The target is the bacterial small ribosomal subunit protein uS8.

Target sequence: MTDPIADMLTRIRNANVVYRETVDVPASRMKRAIAQILKEEGFIRDYELVEDGKQGIIRLHLKYGPNRERVISGLKRISRPGLRVYAGYEELPRVLGGLGIAVLSTSKGIMTEKRARQEHIGGEVLCYVW

Starting antibody Fv, numbered sequentially along each chain: VH: EVQLVESGGGLVQPGGSLRLSCAASGFTLERYYMHWVRQAPGKGLEWVASITPILQMTSYADSVKGRFTISADTSKNTAYLQMNSLRAEDTAVYYCARGGDALFSTHLAADYWGQGTLVTVSS VL: DIQMTQSPSSLSASVGDRVTITCRASQSNPNDVAWYQQKPGKAPKLLIYSASTLQSGVPSRFSGSRSGTDFTLTISSLQPEDFATYYCQQGNIVTLRATFGQGTKVEIK

The predicted pose of the binder on its target:
Amino acid sequence: MTDPIADMLTRIRNANVVYRETVDVPASRMKRAIAQILKEEGFIRDYELVEDGKQGIIRLHLKYGPNRERVISGLKRISRPGLRVYAGYEELPRVLGGLGIAVLSTSKGIMTEKRARQEHIGGEVLCYVW
Amino acid sequence: EVQLVESGGGLVQPGGSLRLSCAASGFTLERYYMHWVRQAPGKGLEWVASITPILQMTSYADSVKGRFTISADTSKNTAYLQMNSLRAEDTAVYYCARGGDALFSTHLAADYWGQGTLVTVSS
Amino acid sequence: DIQMTQSPSSLSASVGDRVTITCRASQSNPNDVAWYQQKPGKAPKLLIYSASTLQSGVPSRFSGSRSGTDFTLTISSLQPEDFATYYCQQGNIVTLRATFGQGTKVEIK
């Protein structure tokens, strides 16, 4: 596994395309932080930690509208282990004019670009969700 | 076959306006990074503006910010560069260029270019 | 913006020579560096992207490499058709900003 975040995003994308109710990903602190942001921003219904006798599983509960509209329209991995991508405070991205989100790793933790803007900090751009 | 065809260049007075078009074929423009790059006579390449329509993101070189607007009409598979308040230093061949797939590409490098359209800004 | 300082501005070489062109980024940045070839009256042609990945259809005598903030285009054995101007380009997929080097004109002796 060379990019665990890309793996998480791919699992979510594949589940979303076929309208699955849940998707399981191997747990980690960073993936839990991403899952929490997805929940807080309304992209998923919920998530839970499931014991599996190893590192654990994050089970994400995917969200769909009444006409089977996908709440998550897309996900993109931005920074990768072989190609790290950073944005300074003045250059924080705005996905779909603010209707989407960018998730950053900063000195103050994992957060959205909206919160990073409020904190006047930049960081590594992990992914976009919209 | 991927093709990009620029049009709309010509002679214009300082302070005037022009709208350049980039008609794309062989791919869905909405999905890709799209760039405008210019080259003044005898000079090097200068990036002007970029758009990724699917994410609704745009960016401009400082030299044109506030005067130029990049846009796309996905129903016509066409990108545009609206150029206002033109100056003599805007005289150049303007190229439309396609970057990578906006959903998966990790870079902005442009693999397909149009033939260019000449803009001349002179009294 | 990251500035790309390209050197040399021009060079002359014989067929068969190894040619090296360097671009230096003004600050640390990842591998989103591309190299283009441009012949007179033509649009640029992509040679290398992501610092070292060869574009499809480009001869293997072209290669790209990186050492810190220095990016290098190498032509291992110069051919007559390689007479052209070469540009490096730094990009950023988050900001959508790009910066070209000043160009290097390669002349065949």

All structures and outcomes here are computed predictions, with no experimental confirmation.

## Candidate 1: CDR-L3

Problem: VL Val94 rests against target Val85, Pro93 and Val125. Is phenylalanine in its place harmful or helpful to the complex?

Solution: Very harmful, the prediction says. No reliable pose emerges, but the ring may be too large for this hydrophobic patch.

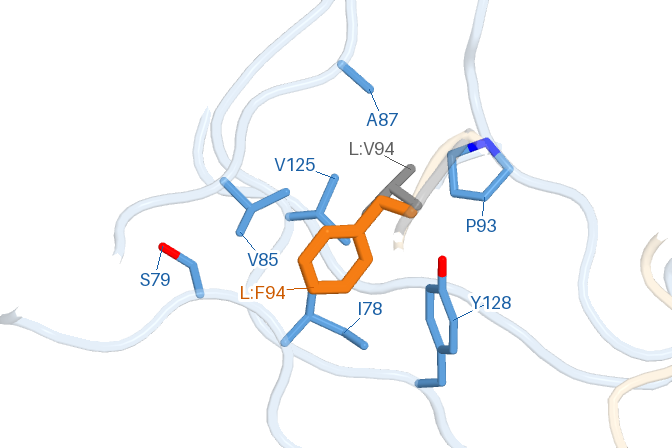
Phenylalanine (orange) in place of VL Val94 (gray), overlaid on the parent pose, with target residues including Val85, Pro93 and Val125 in blue. The close-ups each come from a single predicted structure, whose polar contacts are dashed; the text follows the consensus of the predictions, so the two can differ.

## Candidate 2: CDR-H2 and CDR-L1

Problem: VH Leu55 meets target Tyr128 and Trp130 and shares a backbone hydrogen bond with Leu96; VL Asp32 grazes target Leu83. Would phenylalanine in place of Leu55 and serine in place of Asp32 tighten or loosen the grip?

Solution: Loosen it greatly, as modelled. The pose is uncertain, and either edit could be responsible.

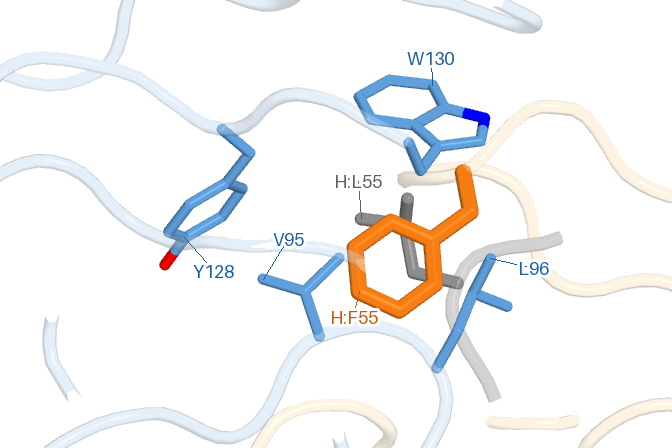
Phenylalanine in place of VH Leu55, near target Val95, Leu96, Tyr128 and Trp130.

## Candidate 3: CDR-H2

Problem: VH Thr52 has no stable contact, while VH Leu55 lies against target Tyr128 and Trp130. What do aspartate in place of Thr52 and isoleucine in place of Leu55 do to the strength of the complex?

Solution: They are predicted to strengthen it, and both enter the parent sequence. Ile55 keeps leucine's contacts and adds target Val95, perhaps because its branching fits better, though neither edit is tested alone. VH Ile54 gains target Trp130, and VH Met57 trades target Tyr128 for Pro93.

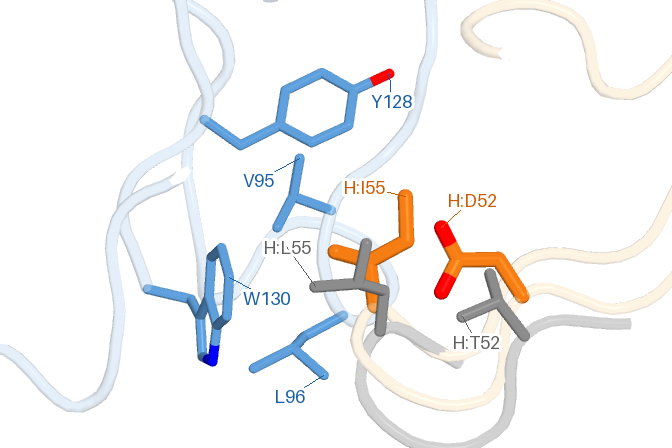
Isoleucine and aspartate in place of VH Leu55 and Thr52, with target Val95, Leu96, Tyr128 and Trp130.

## Candidate 4: CDR-H3

Problem: VH Leu103 contacts target Trp130, VH Phe104 brushes target Lys76 and Arg80, and VH Thr106 leans on that arginine. Are valine, tyrosine and alanine in their respective places harmful or helpful?

Solution: Harmful, by prediction. Tyr104 gains a backbone hydrogen bond to Arg80, but the shorter Val103 and Ala106 give up packing, which probably costs more.

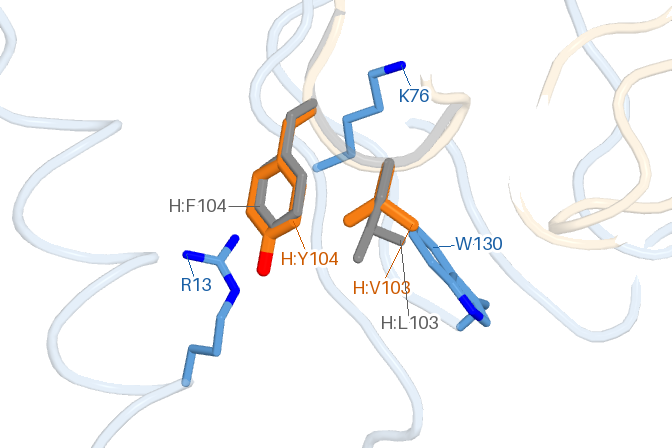
Valine and tyrosine in place of VH Leu103 and Phe104, with target Arg13, Lys76 and Trp130.

## Candidate 5: CDR-H3

Problem: VH Asp101 and Phe104 both skim target Lys76. Would tyrosine in place of Asp101 and proline in place of Phe104 tighten or loosen the grip?

Solution: Neither, the prediction suggests, so the parent sequence stays. Neither new residue holds the target. Changes elsewhere may cancel: VH Asp52 gains a salt bridge to Lys76, while packing against target Trp130 and Arg80 disappears.

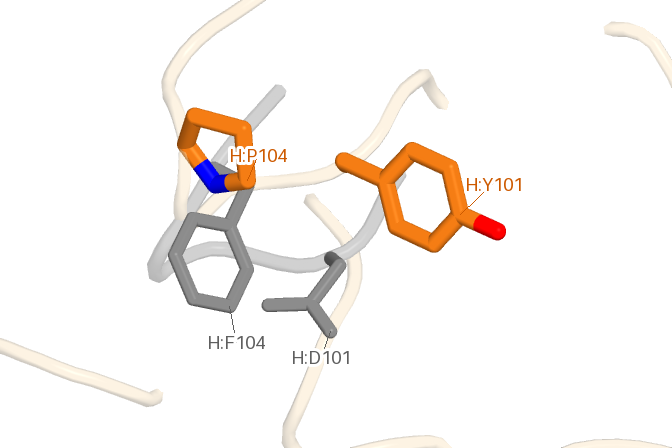
Tyrosine and proline in place of VH Asp101 and Phe104, with no target residue near enough to draw.

## Candidate 6: CDR-L3

Problem: VL Asn92 only just reaches target Val85 and Tyr86. What does arginine in its place do to the strength of the complex?

Solution: It strengthens the modelled complex and is kept. The long, positive side chain forms a salt bridge with target Glu91 and hydrogen-bonds to the Tyr86 backbone, apparently outweighing packing lost at target Ile78, Arg80 and Pro93.

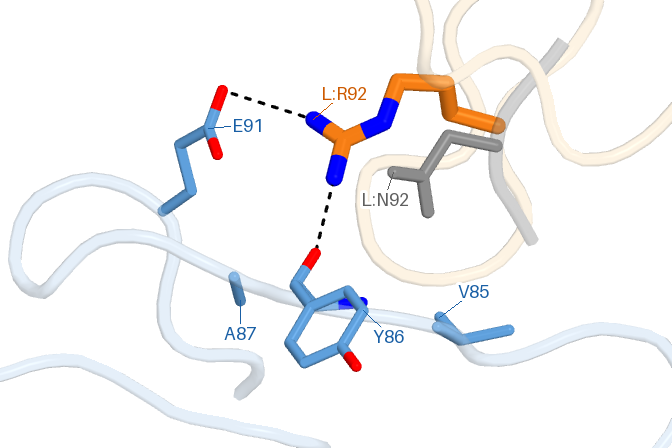
Arginine in place of VL Asn92, beside target Val85, Tyr86, Ala87 and Glu91.

## Candidate 7: CDR-H3 and CDR-L3

Problem: VH Phe104 grazes target Arg13 and Lys76; VL Ile93 lightly touches target Lys76, Ile78, Val85 and Tyr128. Are methionine in place of Phe104 and threonine in place of Ile93 harmful or helpful?

Solution: Very harmful, as computed. Neither makes a lasting contact. Since Phe104 is replaced without net cost in candidate 5, suspicion leans toward polar threonine among largely hydrophobic neighbours.

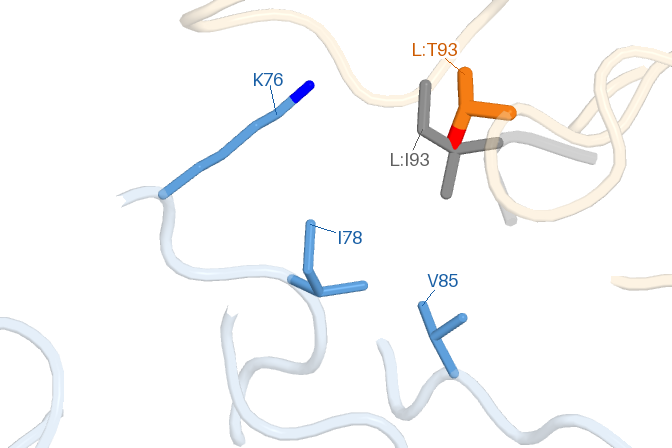
Threonine in place of VL Ile93, near target Lys76, Ile78 and Val85.

## Candidate 8: CDR-H3 and CDR-L3

Problem: VH Ser105 and Thr106 hydrogen-bond to target Lys76 and Arg80 respectively, and VL Arg92 holds target Tyr86 and Glu91. Would glycines in place of both VH residues and leucine in place of Arg92 tighten or loosen the grip?

Solution: Loosen it, by prediction. The pose shifts, and Gly105 makes backbone bonds to target Arg77 and Arg80. These likely cannot repay losing the Arg92 contacts and the bond between VH Ile55 and target Leu96.

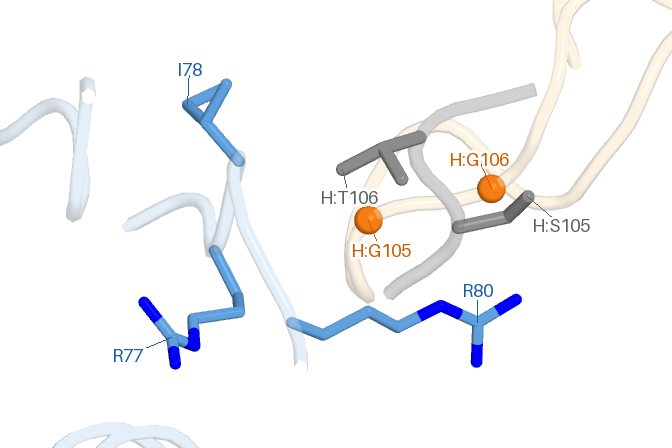
Glycines in place of VH Ser105 and Thr106, with the parent overlaid on the new pose near target Arg77, Ile78 and Arg80.

## Candidate 9: CDR-H3 and CDR-L1

Problem: VH Leu103 sits against target Trp130, and VL Asn31 against target Val85. What do tyrosine in place of Leu103 and aspartate in place of Asn31 do to the complex?

Solution: They raise its predicted strength, and both carry forward. Each keeps its partner, while VH Thr106 gains target Ile78 and VL Val94 loses Val85. An aromatic ring may suit Trp130, but the credit cannot be divided.

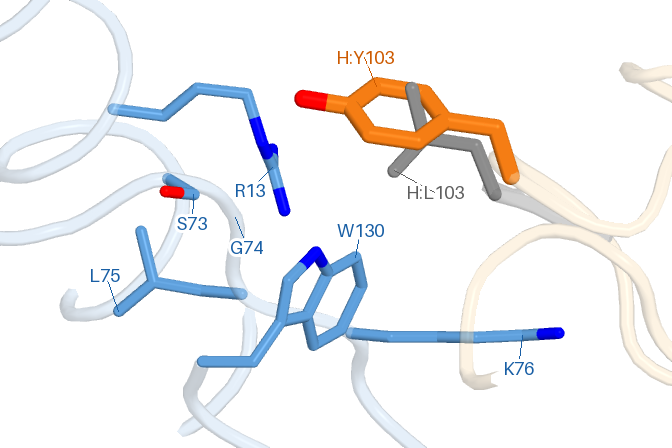
Tyrosine in place of VH Leu103, near target Arg13, Gly74, Lys76 and Trp130.

## Candidate 10: CDR-H2, CDR-H3 and CDR-L1

Problem: VH Gln56, VH Tyr103 and VL Asp31 contact target Leu96, Trp130 and Val85 respectively. Are aspartate, serine and proline in their places, in that order, harmful or helpful?

Solution: Severely harmful, as modelled. All three lose their packing, the likely cause, although other VL residues pick up target Ile78, Val85 and Tyr86.

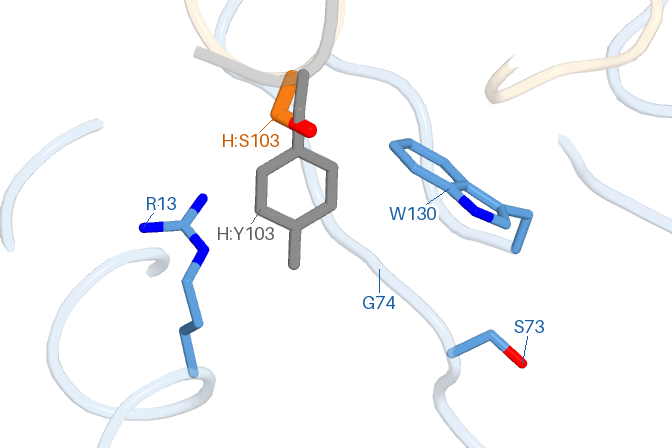
Serine in place of VH Tyr103, with target Arg13, Ser73, Gly74 and Trp130.

## Candidate 11: CDR-L1

Problem: VL Asp31 lies against target Val85. Would glutamate in its place tighten or loosen the grip?

Solution: The predicted grip loosens. Glu31 still meets Val85 and VH Tyr103 gains target Arg13, but VH Thr106 leaves target Ile78. With charge unchanged, extra length is the probable cause.

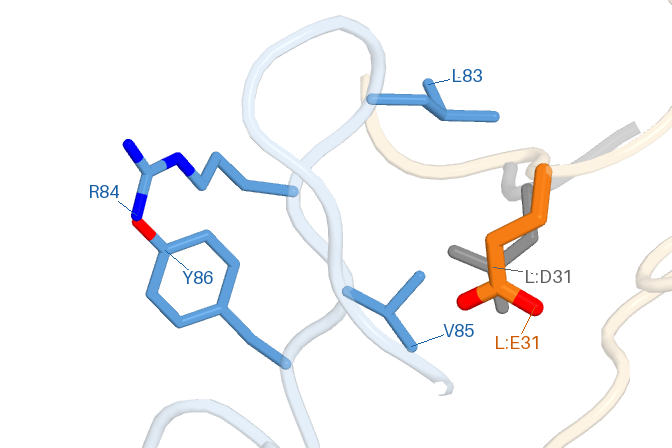
Glutamate in place of VL Asp31, beside target Leu83, Arg84, Val85 and Tyr86.

## Candidate 12: CDR-H1 and CDR-L3

Problem: VH Tyr33 hydrogen-bonds to target Lys76, and VL Thr95 touches target Glu91. What do phenylalanine in place of Tyr33 and valine in place of Thr95 do to the complex?

Solution: They are expected to weaken it. Each removes a hydroxyl: Phe33 loses the hydrogen bond, and Val95 sets a nonpolar group against charged Glu91. Either could matter.

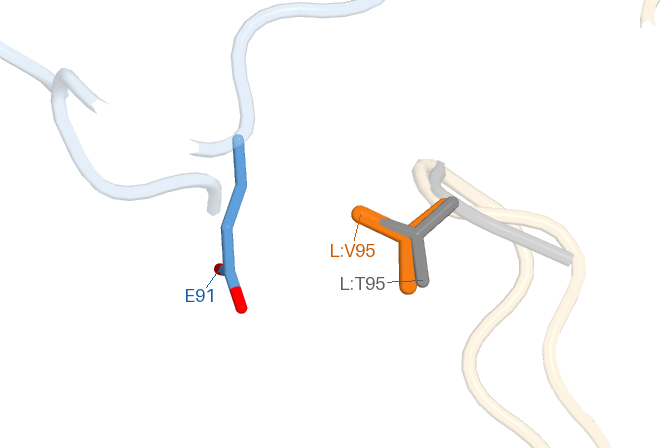
Valine in place of VL Thr95, beside target Glu91.

## Candidate 13: CDR-H2

Problem: VH Ile54 rests on target Trp130. Is phenylalanine in its place harmful or helpful?

Solution: Very harmful, by prediction. The ring reaches both Trp130 and target Lys76, but its bulk seems to displace the loop. VH Ile55 loses target Val95 and its backbone bond to Leu96, which VH Gln56 also releases.

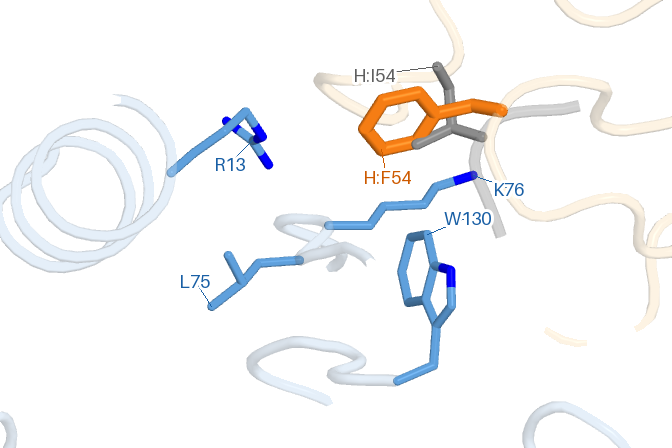
Phenylalanine in place of VH Ile54, with the parent overlaid on the new pose near target Arg13, Leu75, Lys76 and Trp130.

## Candidate 14: CDR-H2, CDR-H3 and CDR-L2

Problem: VH Ile54 contacts target Trp130; VH Gly100 and VL Gln55 have no regular target partner. Would threonine, lysine and alanine in their respective places tighten or loosen the grip?

Solution: Tighten it, as computed, and all three join the parent sequence. Thr54 exchanges packing for a backbone hydrogen bond to Trp130. That may explain the gain, though Lys100 and Ala55, still without stable contacts, could act indirectly.

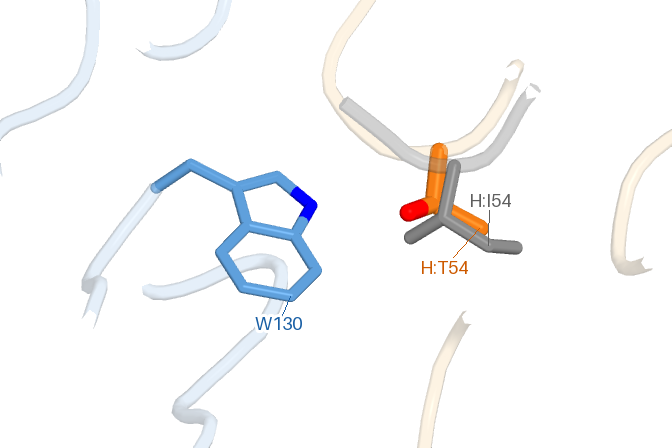
Threonine in place of VH Ile54, beside target Trp130.

## Candidate 15: CDR-H2 and CDR-L3

Problem: VH Thr54 bonds to target Trp130, and VL Val94 nestles against target Ala87 and Val125. What do asparagine in place of Thr54 and leucine in place of Val94 do to the complex?

Solution: They lower its predicted strength. Both keep their contacts, and Leu94 adds target Val85 as VL Ile93 loses it. Crowding is possible, but the contacts give no clear explanation.

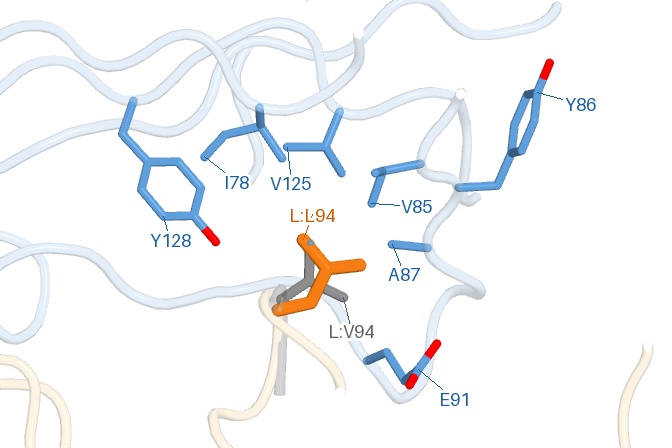
Leucine in place of VL Val94, near target Val85, Ala87 and Val125.

## Candidate 16: CDR-H1

Problem: VH Tyr33 hydrogen-bonds to target Lys76. Is aspartate in its place harmful or helpful?

Solution: Strongly harmful, as modelled. Despite its complementary charge, aspartate appears too short to reach Lys76. VH Asp52 pairs with that lysine, but VH Ala102 loses its bond there, and target Trp130 loses the VH Thr54 bond and VH Tyr103 packing.

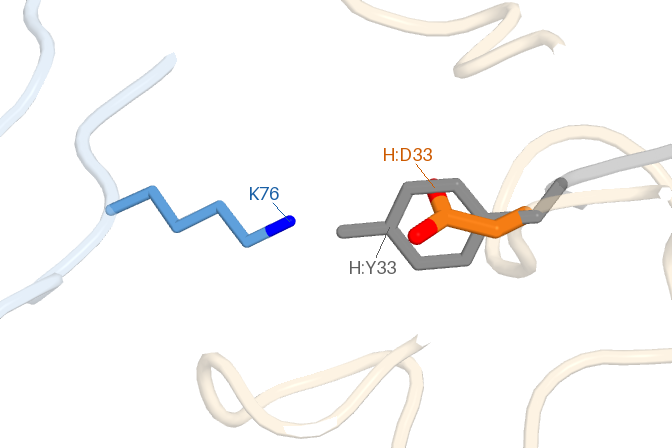
Aspartate in place of VH Tyr33, with target Lys76.

## Candidate 17: CDR-H2 and CDR-H3

Problem: VH Thr54, Ile55 and Ser105 make backbone hydrogen bonds to target Trp130, Leu96 and Lys76 respectively. Would alanine, leucine and threonine in their places, in that order, tighten or loosen the grip?

Solution: Loosen it greatly, by prediction. Leu55 and Thr105 keep their bonds, but Ala54 loses Trp130 and Leu55 gives up isoleucine's contact with target Val95, which points tentatively to CDR-H2.

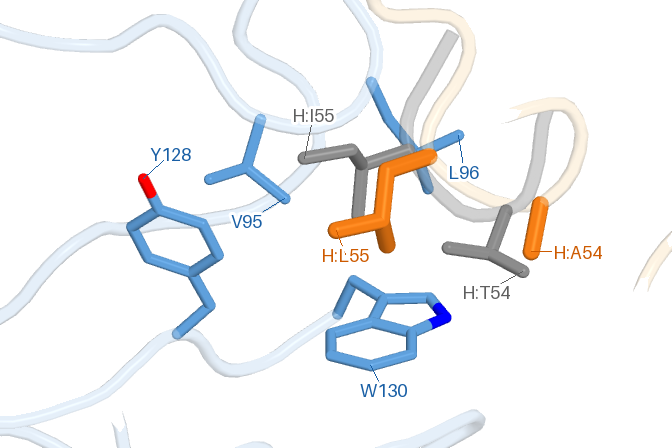
Alanine and leucine in place of VH Thr54 and Ile55, near target Val95, Leu96, Tyr128 and Trp130.

## What uS8 wants from a binder

Candidate 14 is the best overall, with a confidently modelled interface and predicted binding far better than the starting design's.

Its sequence: VH: EVQLVESGGGLVQPGGSLRLSCAASGFTLERYYMHWVRQAPGKGLEWVASIDPTIQMTSYADSVKGRFTISADTSKNTAYLQMNSLRAEDTAVYYCARGKDAYFSTHLAADYWGQGTLVTVSS VL: DIQMTQSPSSLSASVGDRVTITCRASQSNPDDVAWYQQKPGKAPKLLIYSASTLASGVPSRFSGSRSGTDFTLTISSLQPEDFATYYCQQGRIVTLRATFGQGTKVEIK

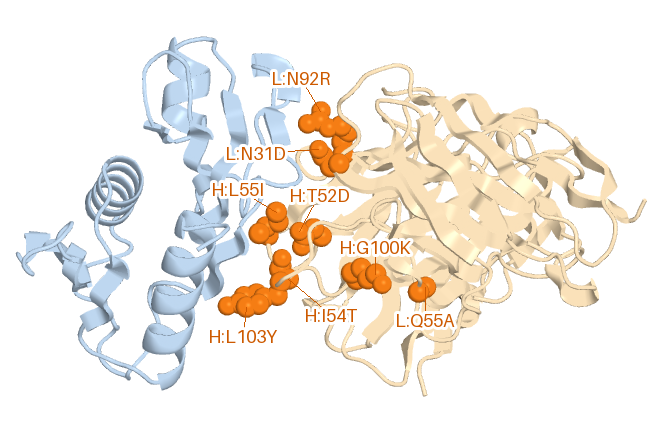
The whole final complex, with the target pale blue, the binder pale orange and side chains changed from the start as orange spheres.

In VH, the predictions favor isoleucine at 55, packed against target Val95, Tyr128 and Trp130 with its backbone bonded to Leu96. Threonine at VH 54 and tyrosine at VH 103 also engage Trp130, although all three edits arrive in combinations. Target Lys76 is held by VH Tyr33 and by backbone bonds from VH Ala102 and Ser105.

In VL, they favor arginine at 92 facing target Glu91, the one gain traced to a single edit. Compact hydrophobic VL Ile93 and Val94 cover target Val85, Ala87 and Val125, and aspartate fares better than glutamate at VL 31.

The predictions argue against phenylalanine at VH 54 or VL 94, against replacing VH Tyr33 and, less certainly, against small residues at VH 103. New contacts are no guarantee: the salt bridge from VH Asp52 to target Lys76 appears only in candidates that lose other contacts and fail to improve.